The target is a DUF309 domain-containing protein from a Poribacteria bacterium, possibly a single domain of it.

Target sequence: MSTRPSESMDKKAALKKGIQEFNDGDYFECHETLEDVWMIEVGPDRPFYQGLLQLSVGCFHLLNRNYVGAESQWSKAHTKLIAFGDQHLGVELKALTEGILRCQEMLAMVQNGQRKNFDPSIIPHIQYT

Starting minibinder sequence: MEVLKEVKDPEKREELRRELERVIREAREKKWTLKELKDALYEIFDRFGLTYQAMDAFFEIMDALR

Computed backbone of the complex, before any changes:
Amino acid sequence: MSTRPSESMDKKAALKKGIQEFNDGDYFECHETLEDVWMIEVGPDRPFYQGLLQLSVGCFHLLNRNYVGAESQWSKAHTKLIAFGDQHLGVELKALTEGILRCQEMLAMVQNGQRKNFDPSIIPHIQYT
Amino acid sequence: MEVLKEVKDPEKREELRRELERVIREAREKKWTLKELKDALYEIFDRFGLTYQAMDAFFEIMDALR
């Protein structure tokens, strides 16, 4: 690898861009943006970026009707993000992680036949300050 | 690597393994940028019909290289 950790990427701007893409429903784009940050991050924030990008990958899988993939990525995202408490790097994580749980619950209901359709309006927006 | 389990045909699974090892070895020898490595890995995944799985598998490979 010729790229060193923490080289000249503006991580704050990339996080903001990734959040905007996620909140616009552009989950593939969000994944690309946050994956670039994750690739160069070597500190304690690495799993934070991975959790957010896995959340977005899960939503991408959902929209492509890969329900097993969606559940798997959301579970991994939740596990990583709850380790950072209620707020991290300006992101309100408590509401976000509670939203992931609601998505997992609804998806389970769809998969076991209790619901016909997943309602994408329950996908949480990422609150960022 | 969990991505190999996505390929049921043993012959294709072995081909995937060889292609991944070749790209990783070449990246180290020629000191590719991270972007060059990412692009090459995603190309391999696409050739094997693993586009959706690639997003998951890429984390595993990059973590193993650290």

All structures and binding effects described here are computed, not measured.

Binder K31, in a loop, grazes target S2, while D56, in helix 4, lightly touches target V57, H61 and Q73. How does the mutant K31Q with D56L compare with the baseline, the best design so far?

Prediction: It scores below the starting design, which remains the baseline, and its placement on the target is uncertain. Leucine cannot form aspartate's polar bonds, which may matter here, but the two edits cannot be judged separately.

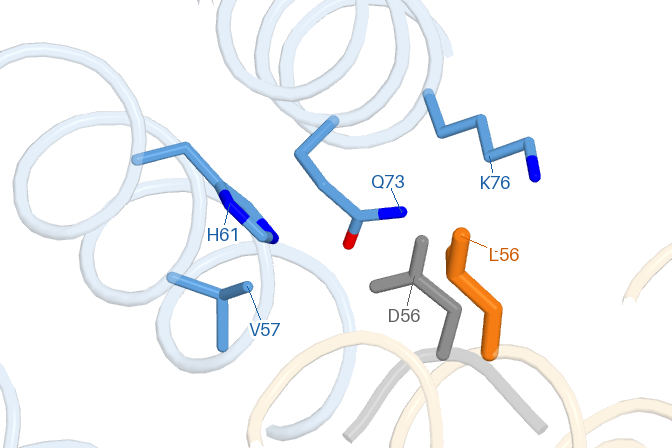
D56L near target V57, H61, Q73 and K76, with the old side chain gray, the new one orange and target residues blue. The close-ups each come from a single predicted structure, whose polar contacts are dashed; the text counts only contacts that most of the models share.

Binder F45, in helix 3, has no steady contact with the target, whereas M55, in helix 4, rests against target F28, H31, V57 and F60. What follows from F45L together with M55F?

Prediction: Predicted affinity rises, and both edits are carried forward. L45 stays off the interface, while F55 keeps the methionine's partners and adds target H61. A flat, nonpolar ring plausibly fills this largely aromatic patch better, although F45L may also contribute.

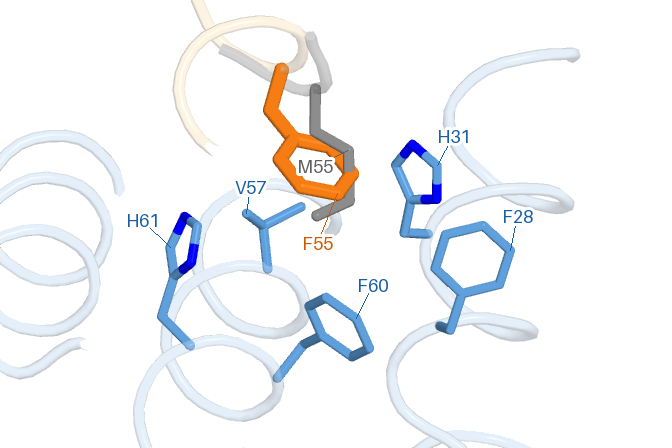
M55F among target F28, H31, V57, F60 and H61.

In this baseline, the binder's loop residue K31 just brushes target R4. What does K31G do?

Prediction: The modelled interface improves, and G31 joins the baseline. Glycine makes no lasting target contact, and binder Y52 loses its packing with target N64, so the contacts do not explain the gain. Glycine may suit the loop's shape, or it may help to remove a positive charge near the arginine.

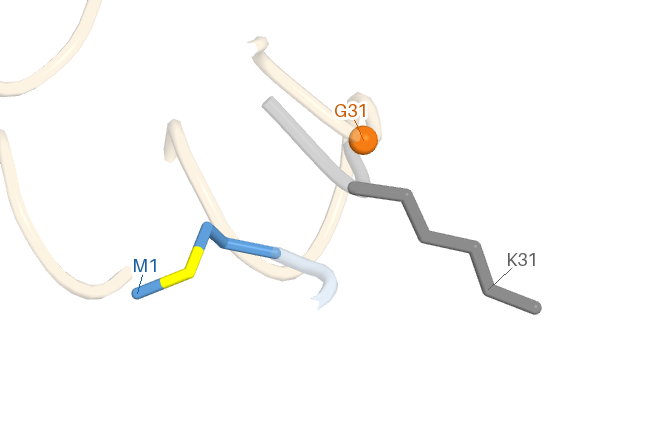
K31G with target M1.

Binder F59, in helix 4, lies against target W38, Q50, L53 and Q54. How does F59L fare?

Prediction: The mutant scores far below the baseline, and no reliable binding position emerges. Leucine is hydrophobic too, but smaller and branched, so it probably cannot cover the surface that the ring spans between the target's tryptophan and leucine.

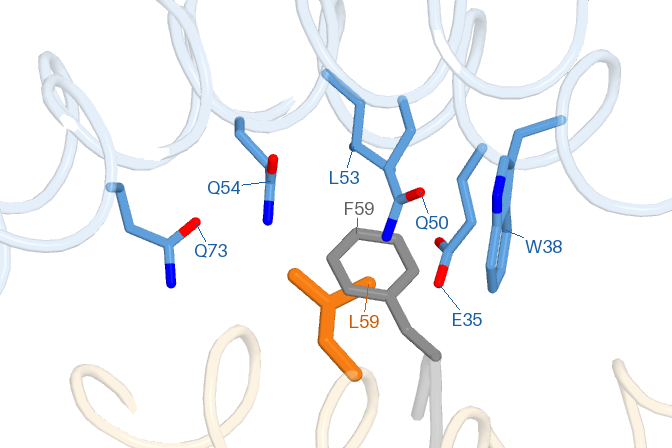
F59L beside target E35, W38, Q50, L53, Q54 and Q73.

R66, at the binder's flexible end, packs against target R46, bringing like charges together. What is the effect of reversing its charge with R66E?

Prediction: Predicted affinity falls sharply, and the mutant's placement is unreliable. Charge alone would favor glutamate beside R46, so the result has no simple explanation. The arginine's packing may be worth more than the repulsion costs, or nearby target E41 may disfavor an acid.

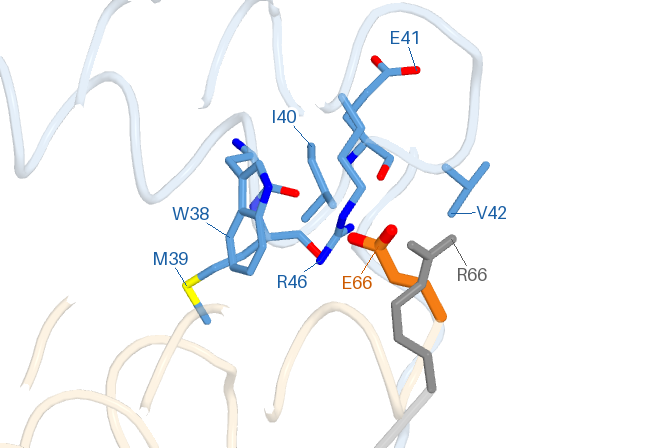
R66E overlaid on the baseline's pose, near target W38, M39, I40, E41, V42 and R46.

Binder F55 sits among target F28, H31, V57, F60 and H61, and binder R66 leans on target R46. What happens with F55L and R66Y combined?

Prediction: The modelled interface deteriorates greatly. The binder shifts, leaving L55 against target L53 and V57, and Y66 against target M1 and T3. Binder K38 loses its hydrogen bond to the backbone of target E32, and binder Y42 loses its bond to target H31 and its packing with E35. Losing the ring at 55 could loosen the fit, but either edit may drive the shift.

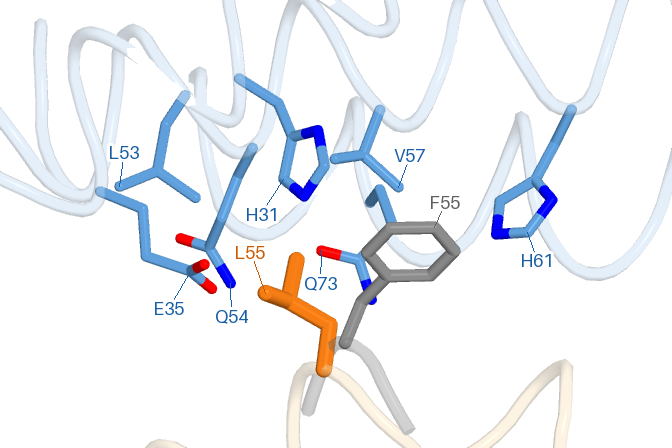
F55L with target H31, E35, L53, Q54, V57, H61 and Q73.

Binder Y42, in helix 3, hydrogen-bonds to target H31 and E35 and also rests on E35. How does predicted binding respond to Y42R?

Prediction: It is greatly reduced, and the complex has no well-defined arrangement. Arginine could in principle pair with the glutamate, but its flexible chain probably cannot replace a rigid ring holding a hydroxyl between two partners.

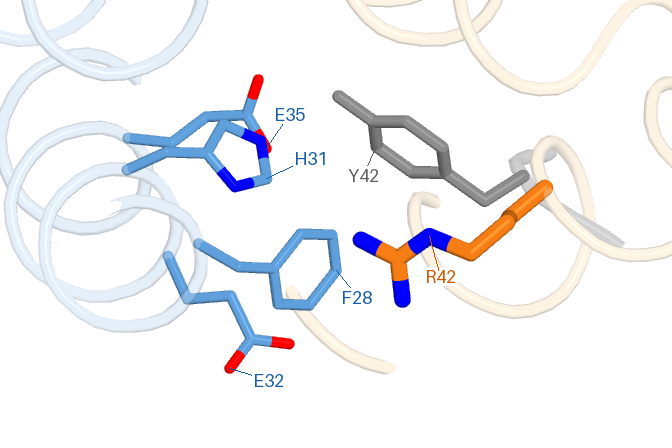
Y42R overlaid on the baseline's pose, near target F28, H31, E32 and E35.

In helix 4, binder F55 covers the target patch around F28 and F60, and binder F59 meets target W38, Q50, L53 and Q54. What comes of shrinking one and enlarging the other, with F55S and F59W?

Prediction: This mutant scores well below the baseline. S55 only skims target H31 and V57. W59 hydrogen-bonds to target E35 and packs against W38, L53, Q54, V57 and Q73. Elsewhere, binder K38 and Y42 lose their bonds to target E32 and H31, respectively, and binder Y52 leaves target H61. The tryptophan's contacts apparently cannot offset the vacated patch, though its bulk might itself be disruptive.

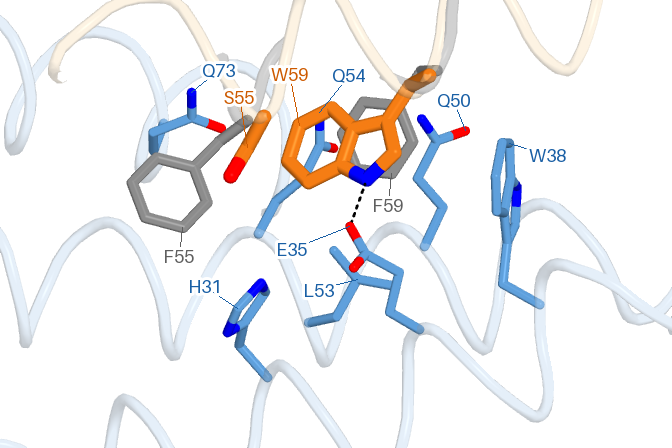
F59W and F55S with target H31, E35, W38, Q50, L53, Q54 and Q73.

Binder K38, in helix 3, forms salt bridges with target E35 and D36, hydrogen-bonds to the backbone of E32, and lies along E35 and M39. What does K38Y change?

Prediction: Predicted affinity drops steeply, with no dependable placement for the binder. Lysine seems well matched to this acidic stretch, offering a carbon chain for packing and a positive tip for the carboxylates. A neutral tyrosine cannot keep those salt bridges.

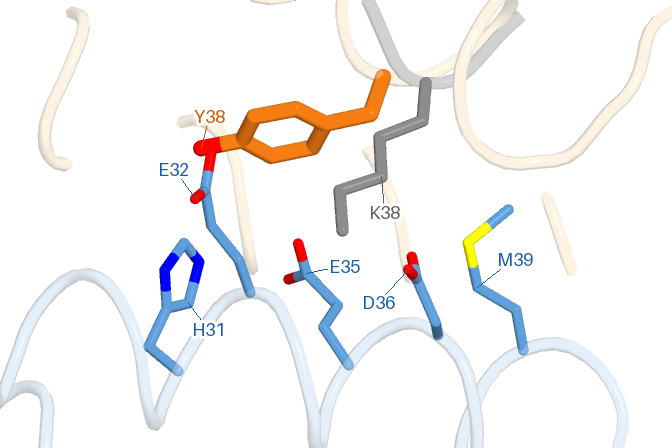
K38Y overlaid on the baseline's pose, near target H31, E32, E35, D36 and M39.

Binder F58, in helix 4, nestles against target E35, W38 and M39. Where does F58L stand against the baseline?

Prediction: It scores far below, and how it would dock is unclear. As at position 59, hydrophobicity alone appears insufficient. The broad ring probably fills the space beside the target's tryptophan and methionine more completely than leucine can.

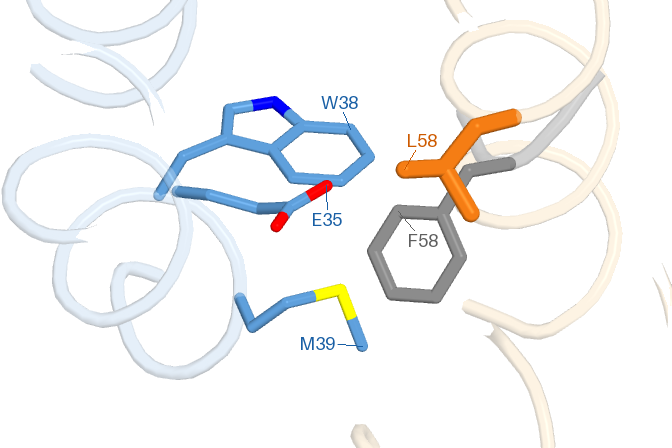
F58L beside target E35, W38 and M39.

Binder L37, in helix 3, makes only glancing contact with target M1. What is the result of L37F?

Prediction: Predicted binding is much reduced. F37 does pack against target M1, but binder Y42 loses its hydrogen bond to target H31. The larger ring may disturb helix 3, trading a useful polar bond for contact with a probably mobile chain end.

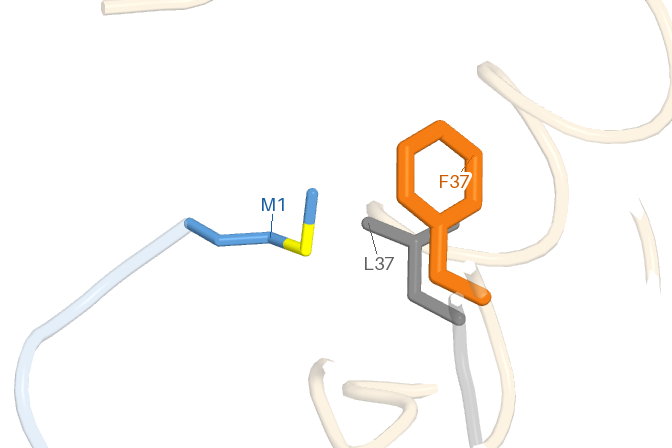
L37F with target M1.

Binder A27, in helix 2, makes no consistent target contact, while binder F55 touches target F28, H31, V57, F60 and H61. How does A27I paired with F55M perform?

Prediction: The modelled interface deteriorates severely, and the binder's position becomes uncertain. Methionine at 55 was compatible with a defined interface in the starting design, so suspicion falls partly on isoleucine crowding the binder's own fold. This pair cannot settle the matter.

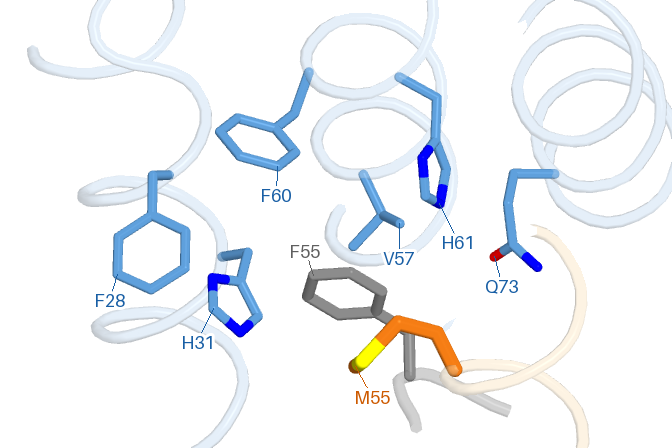
F55M among target F28, H31, V57, F60, H61 and Q73.

Binder D63, in helix 4, packs against target W38 and forms a salt bridge with target R46. What happens when D63N removes the charge?

Prediction: Predicted affinity falls. N63 still touches W38 and now hydrogen-bonds to R46, while binder L34 gains contact with target M1. Because the two side chains have nearly the same shape, the lost charge attraction is the likeliest cause.

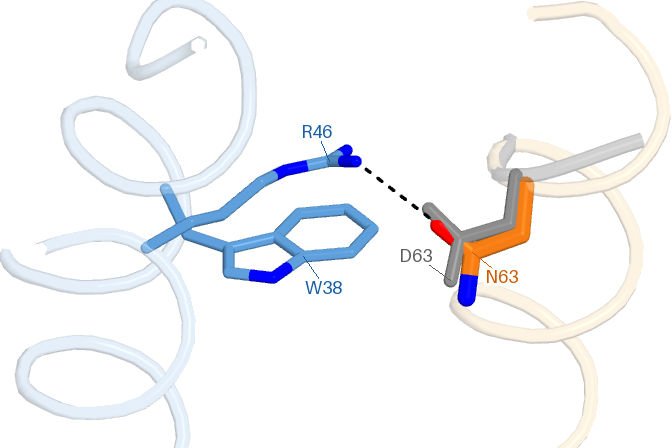
D63N with target W38 and R46.

Binder Y42 links target H31 and E35 through hydrogen bonds, with its ring against E35. How does Y42L fare?

Prediction: The mutant scores far below the baseline and finds no convincing position on the target. Leucine has neither the reach nor the hydroxyl to make those bonds. Together with Y42R, this suggests that the site favors tyrosine's combination of shape and polarity.

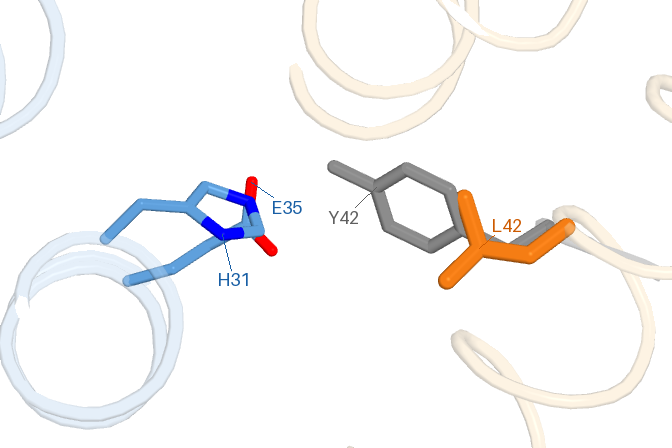
Y42L overlaid on the baseline's pose, near target H31 and E35.

Binder A27 sits in helix 2 without a regular partner on the target. What does A27L do on its own?

Prediction: Predicted binding is greatly reduced, and the docking is unresolved. There is no direct contact to lose, so an indirect effect is likely: a larger side chain may disturb how the binder's helices fit together. The same could apply to A27I.

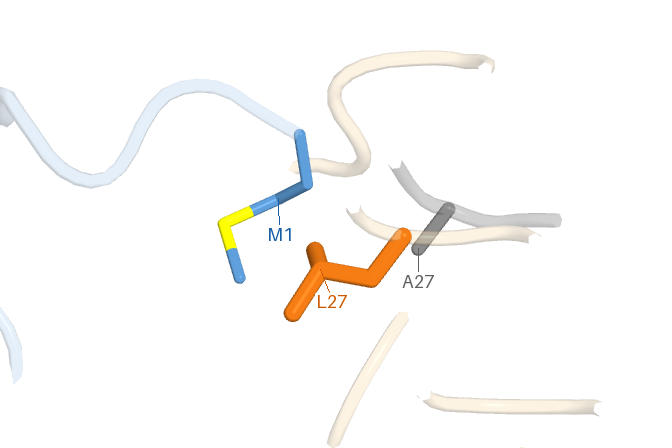
A27L overlaid on the baseline's pose, with target M1.

Binder Y52, in helix 4, rests against target H61 and N66. What follows from Y52S?

Prediction: There is a large fall in predicted affinity, and the binder cannot be placed with confidence. Serine retains a hydroxyl but gives up the ring, which probably supplies the reach and surface needed to lie against the histidine.

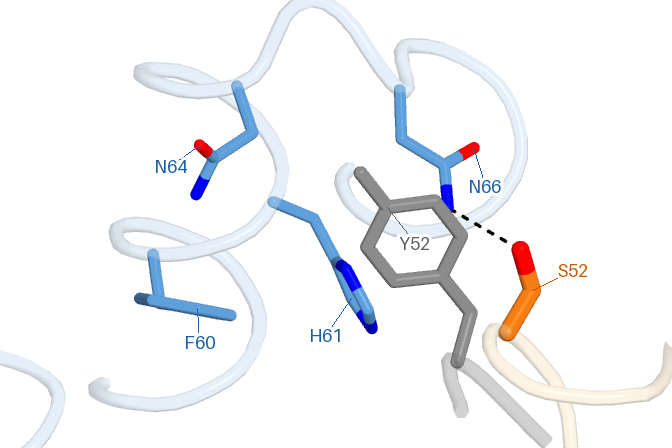
Y52S near target F60, H61, N64 and N66.

Binder A27 has no steady target contact, and binder F55 occupies the patch formed by target F28, H31, V57, F60 and H61. How does A27M with F55Y compare?

Prediction: It scores far below the baseline, and the binder shifts. M27 remains off the interface. Y55 hydrogen-bonds to target H31 and packs against H31 and V57, but no longer against F28, F60 or H61. Binder K38 loses its links to target E32, D36 and M39. The hydroxyl may pull the ring out of place, although enlarging position 27 could also be responsible.

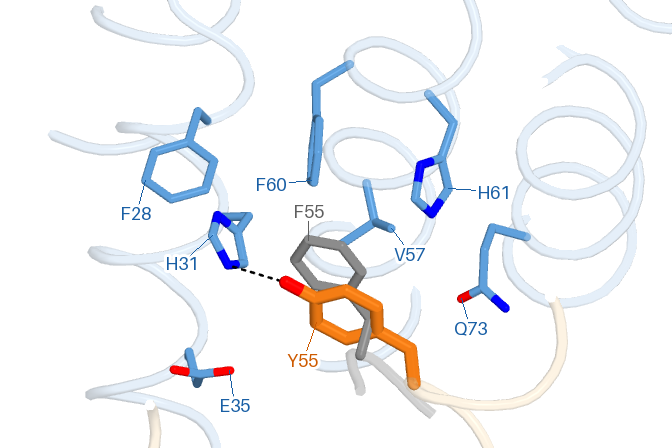
F55Y with target F28, H31, E35, V57, F60, H61 and Q73.

Binder T51, in helix 4, makes no sustained contact with the target. What is the effect of T51F?

Prediction: Predicted binding is improved, and F51 enters the baseline. The new ring packs against target F28 and F60, one helical turn from binder F55. It probably extends the aromatic cluster over nonpolar surface that threonine was too short to cover.

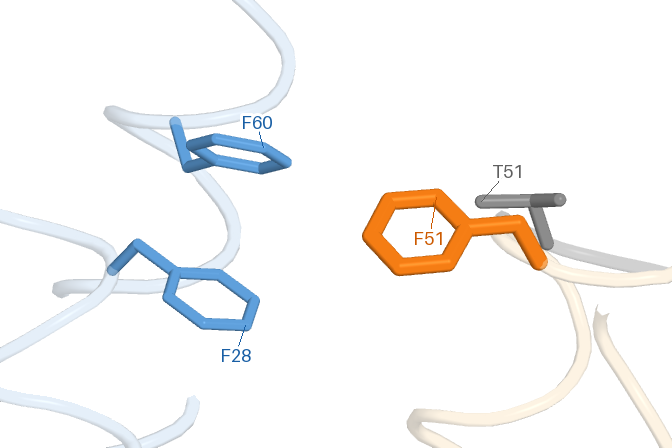
T51F beside target F28 and F60.

Binder D39, in helix 3, has no stable target partner, while binder F55 contacts target F28, H31, V57, F60 and H61. What comes of D39N together with F55M?

Prediction: The modelled interface deteriorates markedly, so the baseline stands. N39 stays clear of the target, and M55 keeps the ring's partners except H61. Binder F51 also loses target F60, and binder R66 stops packing against target R46. This suggests that F55 supports the neighboring ring at 51, though D39N may share responsibility.

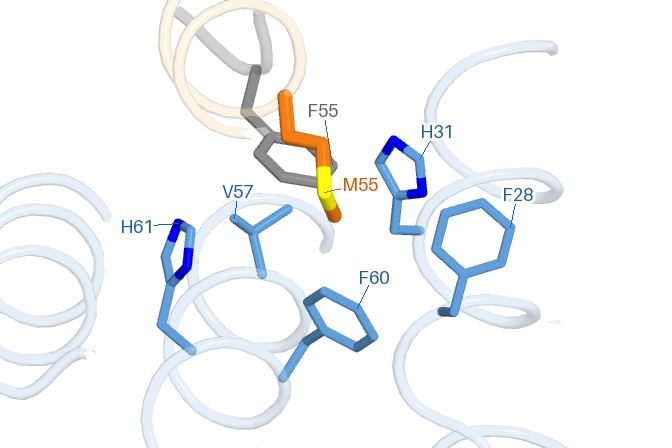
F55M among target F28, H31, V57, F60 and H61.

The best design overall carries K31G, F45L, T51F and M55F. It scores far above the starting design, and its modelled interface is well defined.

Final sequence: MEVLKEVKDPEKREELRRELERVIREAREKGWTLKELKDALYEILDRFGLFYQAFDAFFEIMDALR

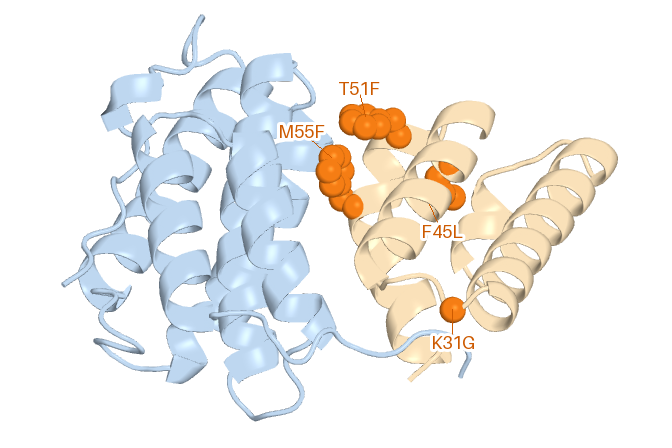
The whole final complex, with the target pale blue, the binder pale orange and the side chains that differ from the start as orange spheres.

Against this target, the predictions favor a row of aromatic side chains along binder helix 4. Phenylalanines at 51 and 55 share target F28 and F60, with F55 also reaching H31, V57 and H61, and binder Y52 rests on that same histidine. Position 55 is only ever changed alongside another edit, but every mutant that replaces its phenylalanine scores far lower. Phenylalanines at 58 and 59 meet target W38, supported by binder M62, and leucine is a poor substitute at either position.

Around these rings, the predictions favor matched polar groups: lysine at 38 for target E35 and D36, tyrosine at 42 for target H31 and E35, and aspartate at 63 for target R46. Binder D56 bonds to target Q73 and K76 in the final model, though it is not tested alone. Arginine is preferred to glutamate at 66 despite the nearby like charge.

Away from the main contacts, the predictions favor alanine at 27, glycine at 31 and leucine over phenylalanine at 37. They argue against shrinking the interface rings, removing the paired charges, or adding bulk where it may strain the binder's fold.